Nanobody recognition of a tetratricopeptide repeat protein from Chloroflexota

Target, a tetratricopeptide repeat protein from Chloroflexota: MLNLKDISVKEAIEHIKNKRIENKKKFDETYKKAEKLIESGKFEEAQKLTQEDVLGFYPVYADAEEKEKAGNLEEAAELYWRNIYTNGTDAPANSKRLLIVLRKLGRLSDELKVAEIYSNFVSKNDYPVIEKRIEDIKGRMSR

Starting nanobody, numbered sequentially along the chain: QVQLVESGGGLVQPGRSLRLSCAASGYYFGPTIYAWYRQAPGKQRELVASILSSGRLVYADSVKGRFTISRDNGKNTVYLQMNSLKPEDTAVYYCNVNFLPYWGQGTQVTVSS

Backbone model:
Amino acid sequence: MLNLKDISVKEAIEHIKNKRIENKKKFDETYKKAEKLIESGKFEEAQKLTQEDVLGFYPVYADAEEKEKAGNLEEAAELYWRNIYTNGTDAPANSKRLLIVLRKLGRLSDELKVAEIYSNFVSKNDYPVIEKRIEDIKGRMSR
Amino acid sequence: QVQLVESGGGLVQPGRSLRLSCAASGYYFGPTIYAWYRQAPGKQRELVASILSSGRLVYADSVKGRFTISRDNGKNTVYLQMNSLKPEDTAVYYCNVNFLPYWGQGTQVTVSS
């Protein structure tokens, strides 16, 4: 089950930033190799290479969605967080779904922590939305 | 996660043309590489055409000179113009972004007299 008690917002942001930098370097290299394979007509080899090197968090996200749709909300939350924190995905869907799932579970302190972490990575267009959510969570917690 | 919506398929006679469209939405990591695949009944899904991140176009030998892949500037939309269609082009056609394991429902192309 997902446990965020020992993770500070500041430490999580730095960890995720470092993980994203590592991922970008790895993925840029992998896609350069894959494109050369495609240009040489080696389509299956290119697909295999990206599956081995790049696709680690896409199956995890798909599994999380399946768990969420089946009502296995604790498992879904763990998988969405794993993609964000351990795998370093920058896909907003993992954070957005995690917030929804934590709200459904009534885990307001974890929802607040995730929202504060995510607010450091959102686009300008999404920032007001997440800030409003943070204030809503705090309001619910003081009730 | 990525959502892909293919359209433009149909039933046509040999020698005719169809234009397929694919709208990609959602978020994906990495450069933007578009591809079209097809899958005929009882066969494996095969690459038909791709636009690489450089803009370079790649085609399967079976469709060179007949099919053209293109994209809409500034949009996440990719097209496949299919000319001189043959019965062996009959398949469900799928688009793909960055070789990710996300697929739409596809669009059926049937070439029959």

The structures and the binding outcomes described here are all computed; they reflect predicted interface quality and have no experimental support.

1. The first design carries P31A. In the template, here the starting nanobody, P31 lies in CDR1 and its ring rests against the aromatic side chain of target Y31. Relative to the template, the predicted target affinity of P31A is lower. The model no longer places residue 31 with confidence, so no replacement contact can be described. Alanine is smaller than proline and offers less surface to the tyrosine, which probably accounts for the loss. P31 stays.

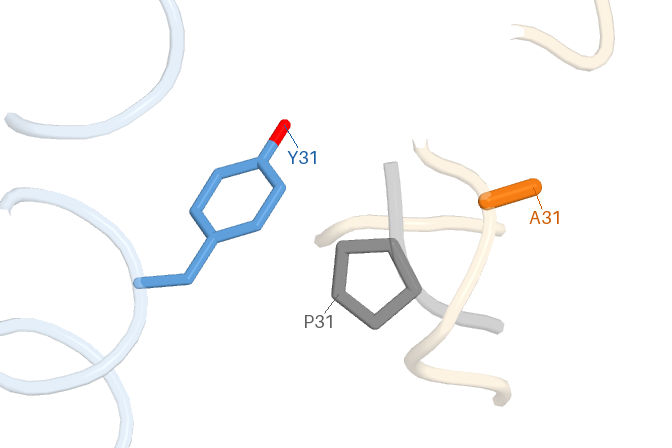
Close-up of P31A beside target Y31, with the old side chain in gray, the new one in orange and the target in blue. These views use one predicted model apiece and draw its polar contacts as dashes; the description keeps to bonds found in a majority of the models.

2. The next design carries L52R, in CDR2. L52 lies against target E35 and E39, touching the two acidic residues through its nonpolar side chain. Against the template, L52R is predicted to leave the nanobody a poorer binder. Arginine's positive charge might be expected to suit two glutamates, yet the model gives it no settled position, and the contacts do not explain why the charge fails to help. The template keeps L52.

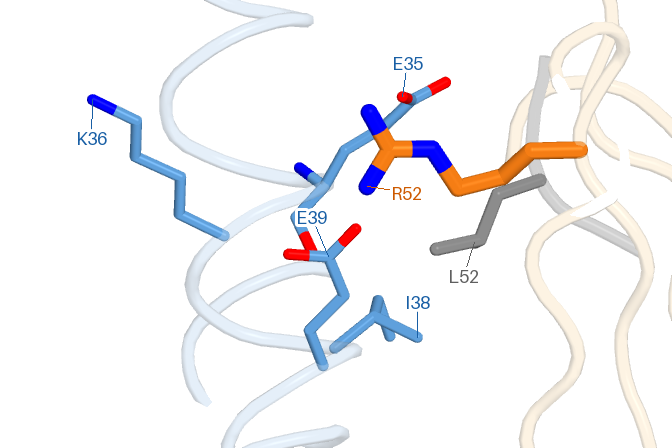
Close-up of L52R with target residues E35, K36, I38 and E39.

3. Three substitutions come together in F29M + S53Y + P101V. In the template, F29 of CDR1 packs against target F27, F57 and D90, and its backbone hydrogen-bonds to Y58. S53 of CDR2 hydrogen-bonds to target E35 through both its backbone and its side chain, and P101 of CDR3 touches target L55. The combined substitution is predicted to reduce affinity for the target. None of the three new residues is positioned reliably. Methionine lacks the aromatic ring of phenylalanine, and tyrosine is much bulkier than serine, but the design cannot show which change does the harm. All three are dropped.

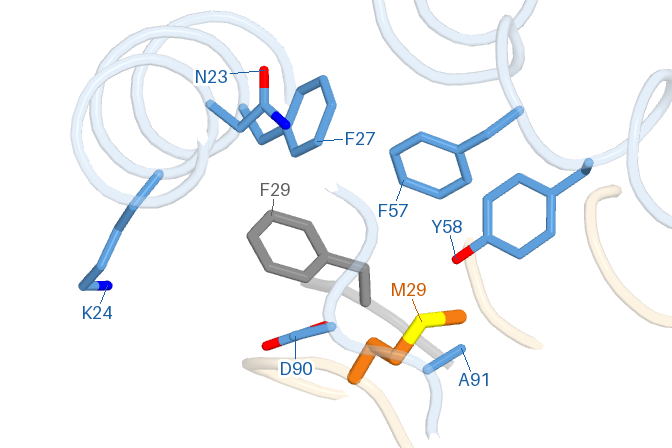
Close-up of F29M with target residues including F27, F57, Y58 and D90.

4. R56D reverses a charge in CDR2. In the template, R56 packs against target E39. Variant R56D, scored against the target, shows no appreciable change in predicted affinity. The new aspartate sits near E39, acid beside acid, an arrangement expected to be mildly repulsive. That the prediction hardly moves suggests that R56 contributes little in this template. The substitution is not carried forward.

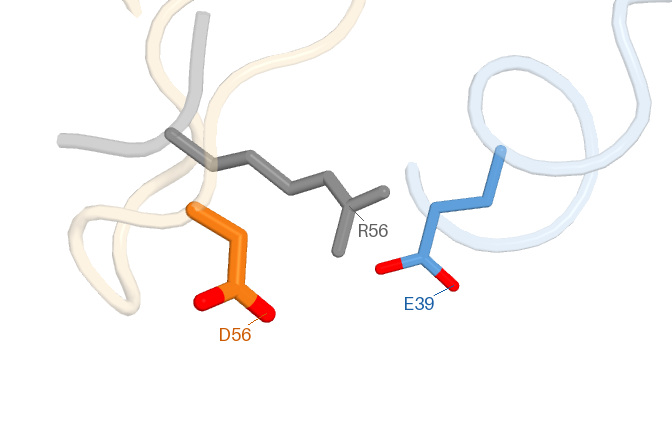
Close-up of R56D beside target E39.

5. I33T is a substitution in CDR1. I33 packs against target Y31 and E35, placing a branched hydrocarbon side chain between an aromatic residue and an acidic one. I33T is predicted to be unfavorable for binding. The model finds no dependable placement for the threonine. Threonine is smaller and more polar than isoleucine, so a loss of nonpolar contact is the likely reason. I33 remains in the template.

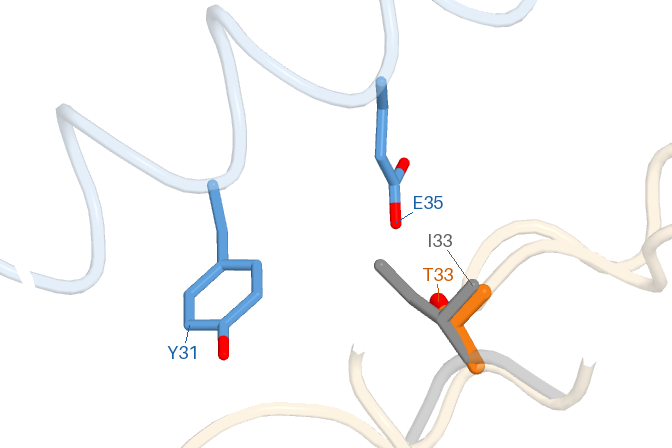
Close-up of I33T with target residues Y31 and E35.

6. The next design combines I33R + L100P + P101Q. I33 again starts from its contacts with target Y31 and E35; in CDR3, L100 touches target Y58 and P101 touches L55. Relative to the template, the predicted affinity of this variant is lower. All three replacements lack a well-defined position in the model. Two of them put polar or charged groups where nonpolar ones had been, which probably suits these contacts poorly, though the separate contributions cannot be told apart. The template is unchanged.

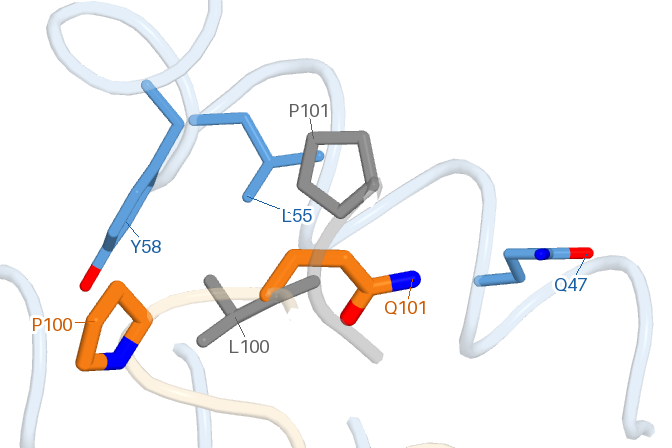
Close-up of L100P and P101Q with target residues Q47, L55 and Y58.

7. Y102F removes a single hydroxyl group from CDR3. In the template, Y102 packs against target Y58. Against the template, Y102F is predicted to leave the nanobody a better binder. F102 keeps the contact with Y58, while framework residue Q1 loses its contact with target Y61. Y102 has no recorded hydrogen bond to the target, so the gain may come from no longer placing a polar hydroxyl at an aromatic contact. Y102F is carried forward into the new template.

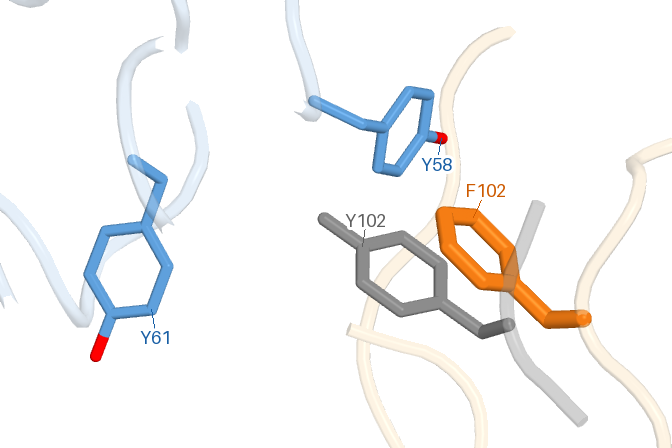
Close-up of Y102F with target residues Y58 and Y61.

8. Y28S is tried on this new template. Y28, in CDR1, makes only a marginal contact with target Y58. The Y28S substitution is predicted to reduce affinity for the target. The serine has no reliably modelled position. Since the tyrosine had so little contact to lose, the interface does not explain the result, and the template keeps Y28.

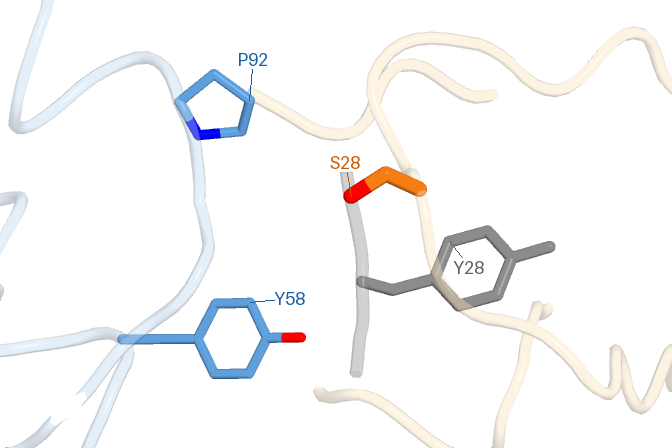
Close-up of Y28S with target residues Y58 and P92.

9. F29I + G30A + I33G alters three CDR1 positions at once. In the current template, F29 packs against target F27, V54, F57, Y58 and D90, and its backbone hydrogen-bonds to Y58. G30 comes only marginally near target Y31, while I33 packs against Y31 and E35. Variant F29I + G30A + I33G, scored against the target, shows a large loss in predicted affinity. None of the new residues is confidently placed. The design gives up an aromatic ring at position 29 and the entire side chain at position 33, and the loss of nonpolar surface is a plausible cause, but no single substitution can be held responsible. None is retained.

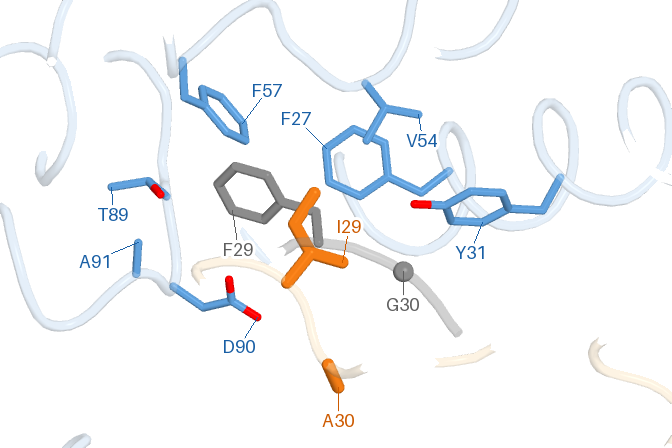
Close-up of F29I and G30A with target residues including F27, Y31, V54, F57 and D90.

10. N98L is a substitution in CDR3. N98 packs against target Y31, and its backbone hydrogen-bonds to the same residue. N98L is predicted to be strongly unfavorable for binding. The model does not settle the leucine at the interface. Leucine is close to asparagine in size but has no polar amide, so polarity seems to matter here. The recorded hydrogen bond belongs to the backbone, however, and the contacts alone do not explain so large an effect. N98 stays.

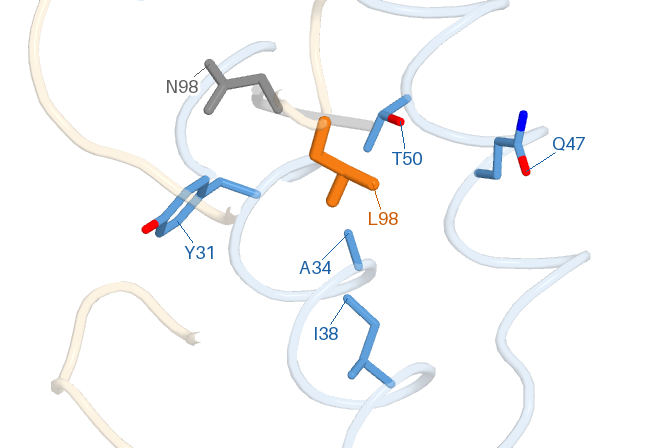
Close-up of N98L with target residues including Y31, A34 and I38.

11. F99K changes the neighboring CDR3 residue. F99 packs against target I38, one nonpolar side chain against another. Relative to the template, the predicted affinity of F99K is much lower. The lysine has no trustworthy position in the model. A charged side chain is a poor partner for isoleucine, and this mismatch is the probable reason. F99 is kept for now.

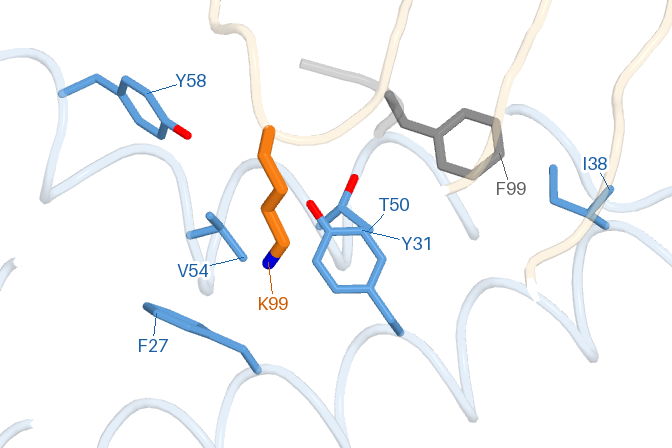
Close-up of F99K with target residues including Y31, I38, T50 and Y58.

12. S53H returns to CDR2. S53 hydrogen-bonds to target E35 through both its backbone and its side chain. Against the template, S53H is predicted to leave the nanobody a poorer binder. The histidine makes only slight contact with target D28 and E35, and both hydrogen bonds disappear. Its greater bulk probably does not suit a place occupied by a small serine. S53 remains.

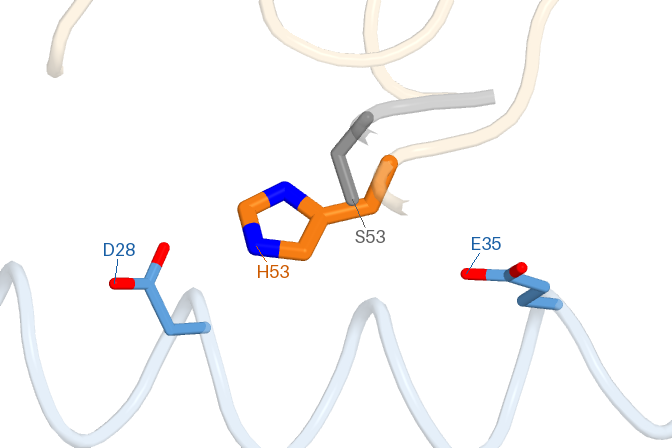
Close-up of S53H with target residues D28 and E35.

13. Y28S + F29Y + S54N brings back serine at position 28 in new company. Y28 is marginal against target Y58; F29 packs against F27, V54, F57, Y58 and D90, with a backbone hydrogen bond to Y58; and S54, in CDR2, has no steady target contact. The combined substitution is predicted to be roughly neutral with respect to affinity for the target. S28 now packs against F57 and takes over the backbone hydrogen bond to Y58. Y29 packs against N23, F27, F57 and D90, and its side chain hydrogen-bonds to the backbone of target G88. N54 remains without a steady contact. Framework residue V2 gains contact with Y58, but Y27 loses its hydrogen bond to D90 and its contact with A91. These gains and losses may offset one another. The template does not change.

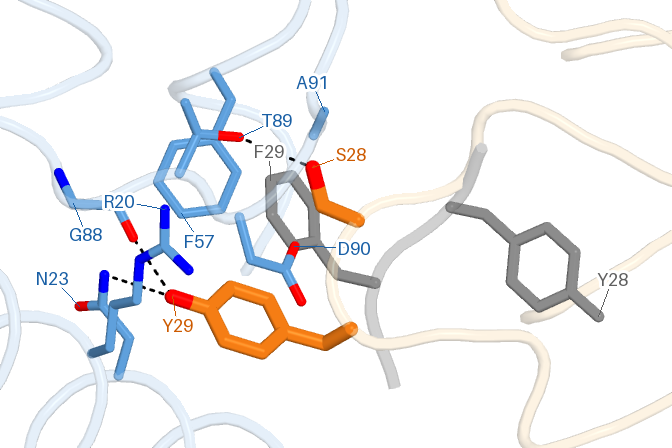
Close-up of Y28S and F29Y with target residues including N23, F57, G88 and D90.

14. Y28S + F29Y + F99L keeps the same pair in CDR1 and adds a CDR3 substitution, leaving S54 as it was. The old residues are those already described: Y28 marginal at Y58, F29 in its mostly aromatic surroundings, and F99 against I38. Variant Y28S + F29Y + F99L, scored against the target, shows a gain in predicted affinity. The whole binding pose shifts. S28 adds a hydrogen bond to T89; Y29 adds one to N23 and a backbone hydrogen bond to D90, while keeping its bond to the backbone of G88. L99 reaches A46 and Q47 as well as I38. Q1, V2 and T32 gain contacts with Y61, Y58 and F27 respectively, whereas Y27 again loses its links to D90 and A91, and P31 loses its contact with Y31. Leucine preserves nonpolar character at position 99, which may help, but its effect is not isolated. All three substitutions are carried forward.

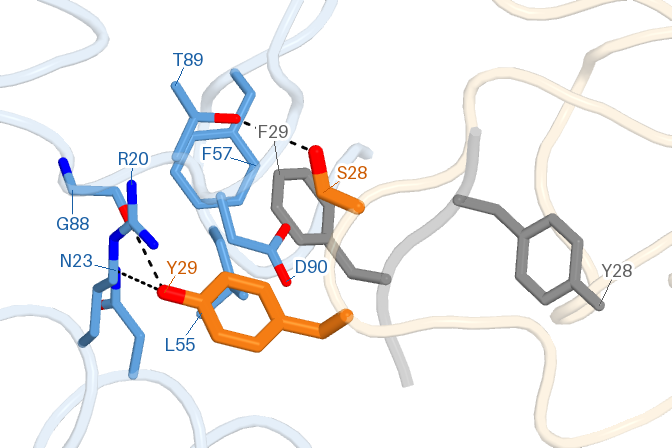
Close-up of Y28S and F29Y with target residues including N23, L55, F57, G88, T89 and D90.

15. T32K introduces a positive charge into CDR1. In the template, T32 packs against target F27. T32K is predicted to be favorable for binding. K32 keeps the contact with F27, adds one with Y31 and forms a salt bridge with D28, although it also lies near the like-charged K24. Attraction to the aspartate is the likely benefit. In CDR3, L99 gains contact with T50 and a backbone hydrogen bond to Q51, and L100 also reaches Q51; I33 and V58 lose their contacts with I38. T32K joins the template.

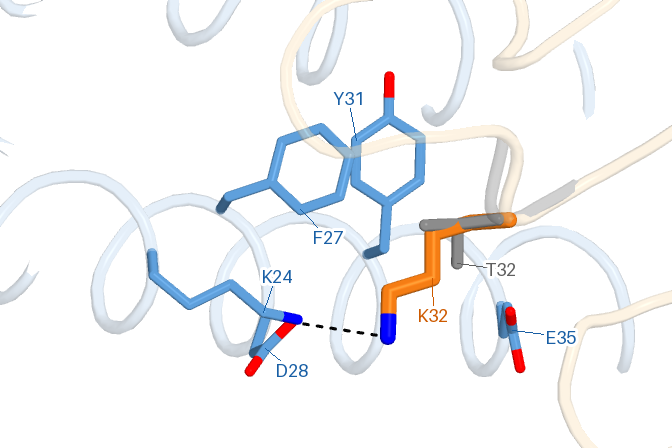
Close-up of T32K with target residues K24, F27, D28, Y31 and E35.

16. Y29K tests position 29 by itself. In the template, Y29 packs against target N23, K24, F27, F57 and D90, its side chain hydrogen-bonds to the backbone of G88, and its backbone hydrogen-bonds to D90. Relative to the template, the predicted affinity of Y29K is far lower. K29 retains only a slight contact with D90, and neighboring S28 loses its contacts with F57, Y58 and T89. V58 and L100 gain contacts with I38 and L55, which evidently do not compensate. Lysine lacks an aromatic ring to set against F27 and F57, a likely reason for the loss. Y29 is retained.

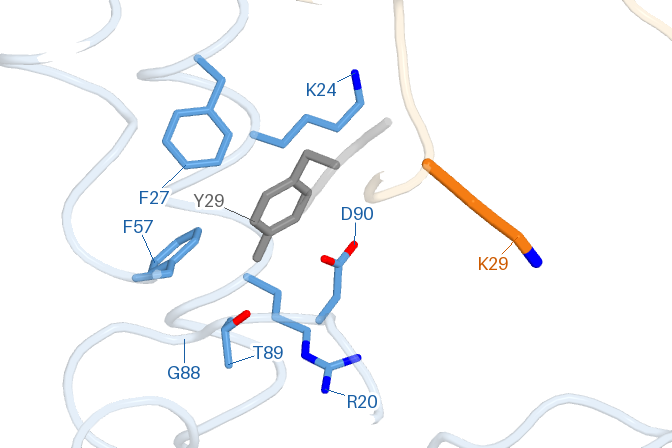
Close-up of Y29K with target residues including K24, F27, F57, G88 and D90.

The best design overall is the one reached with T32K. It carries Y28S + F29Y + T32K + F99L + Y102F and is predicted to bind far better than the starting nanobody, with moderate confidence in its modelled interface.

Final nanobody: QVQLVESGGGLVQPGRSLRLSCAASGYSYGPKIYAWYRQAPGKQRELVASILSSGRLVYADSVKGRFTISRDNGKNTVYLQMNSLKPEDTAVYYCNVNLLPFWGQGTQVTVSS

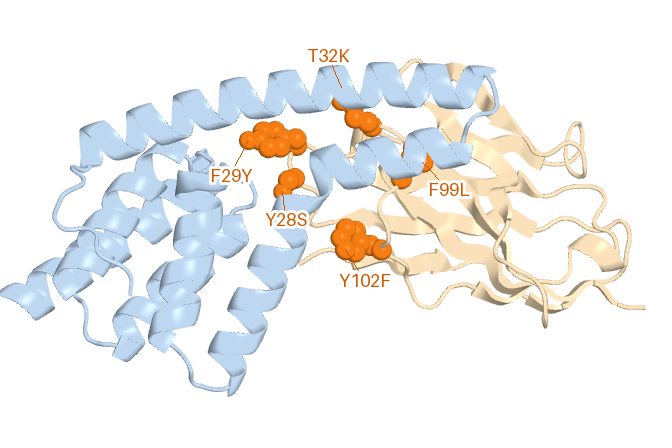
The whole final complex, with the target in pale blue, the nanobody in pale orange and the side chains that differ from the start as orange spheres.

What this target wants from a binder, as far as the predictions show, is a largely nonpolar surface with a few well-placed polar groups. In CDR1, position 29 favors an aromatic residue: lysine there is strongly disfavored on its own, and the designs with methionine or isoleucine also fare worse, though in company with other changes. Tyrosine at 29 and serine at 28 work together in the final design, but serine at 28 alone is unfavorable on an earlier template, so the pair should be considered together. Position 33 favors a nonpolar side chain against target Y31 and E35. Position 32 favors a positive charge that can reach target D28. Proline at 31 is preferred to alanine in the starting design, but its contact disappears after the pose shifts, so its later importance is uncertain.

In CDR2, L52 is preferred to arginine despite the nearby acids, and position 53 favors a small serine bonded to target E35. R56 forms a salt bridge with E39 in the final model, yet reversing its charge made little difference in the starting design. In CDR3, N98 is strongly preferred to leucine, position 99 favors a nonpolar residue and strongly disfavors lysine, and position 102 favors phenylalanine over tyrosine beside target Y58. Leucine at 100 and proline at 101 are altered only in combinations that fare worse, so their individual value is unproven. The predictions therefore favor avoiding charge at positions 29, 52 and 99, avoiding bulk at 53, and treating a nearby opposite charge as an opportunity only where, as at 32, the model shows the side chain actually reaching it.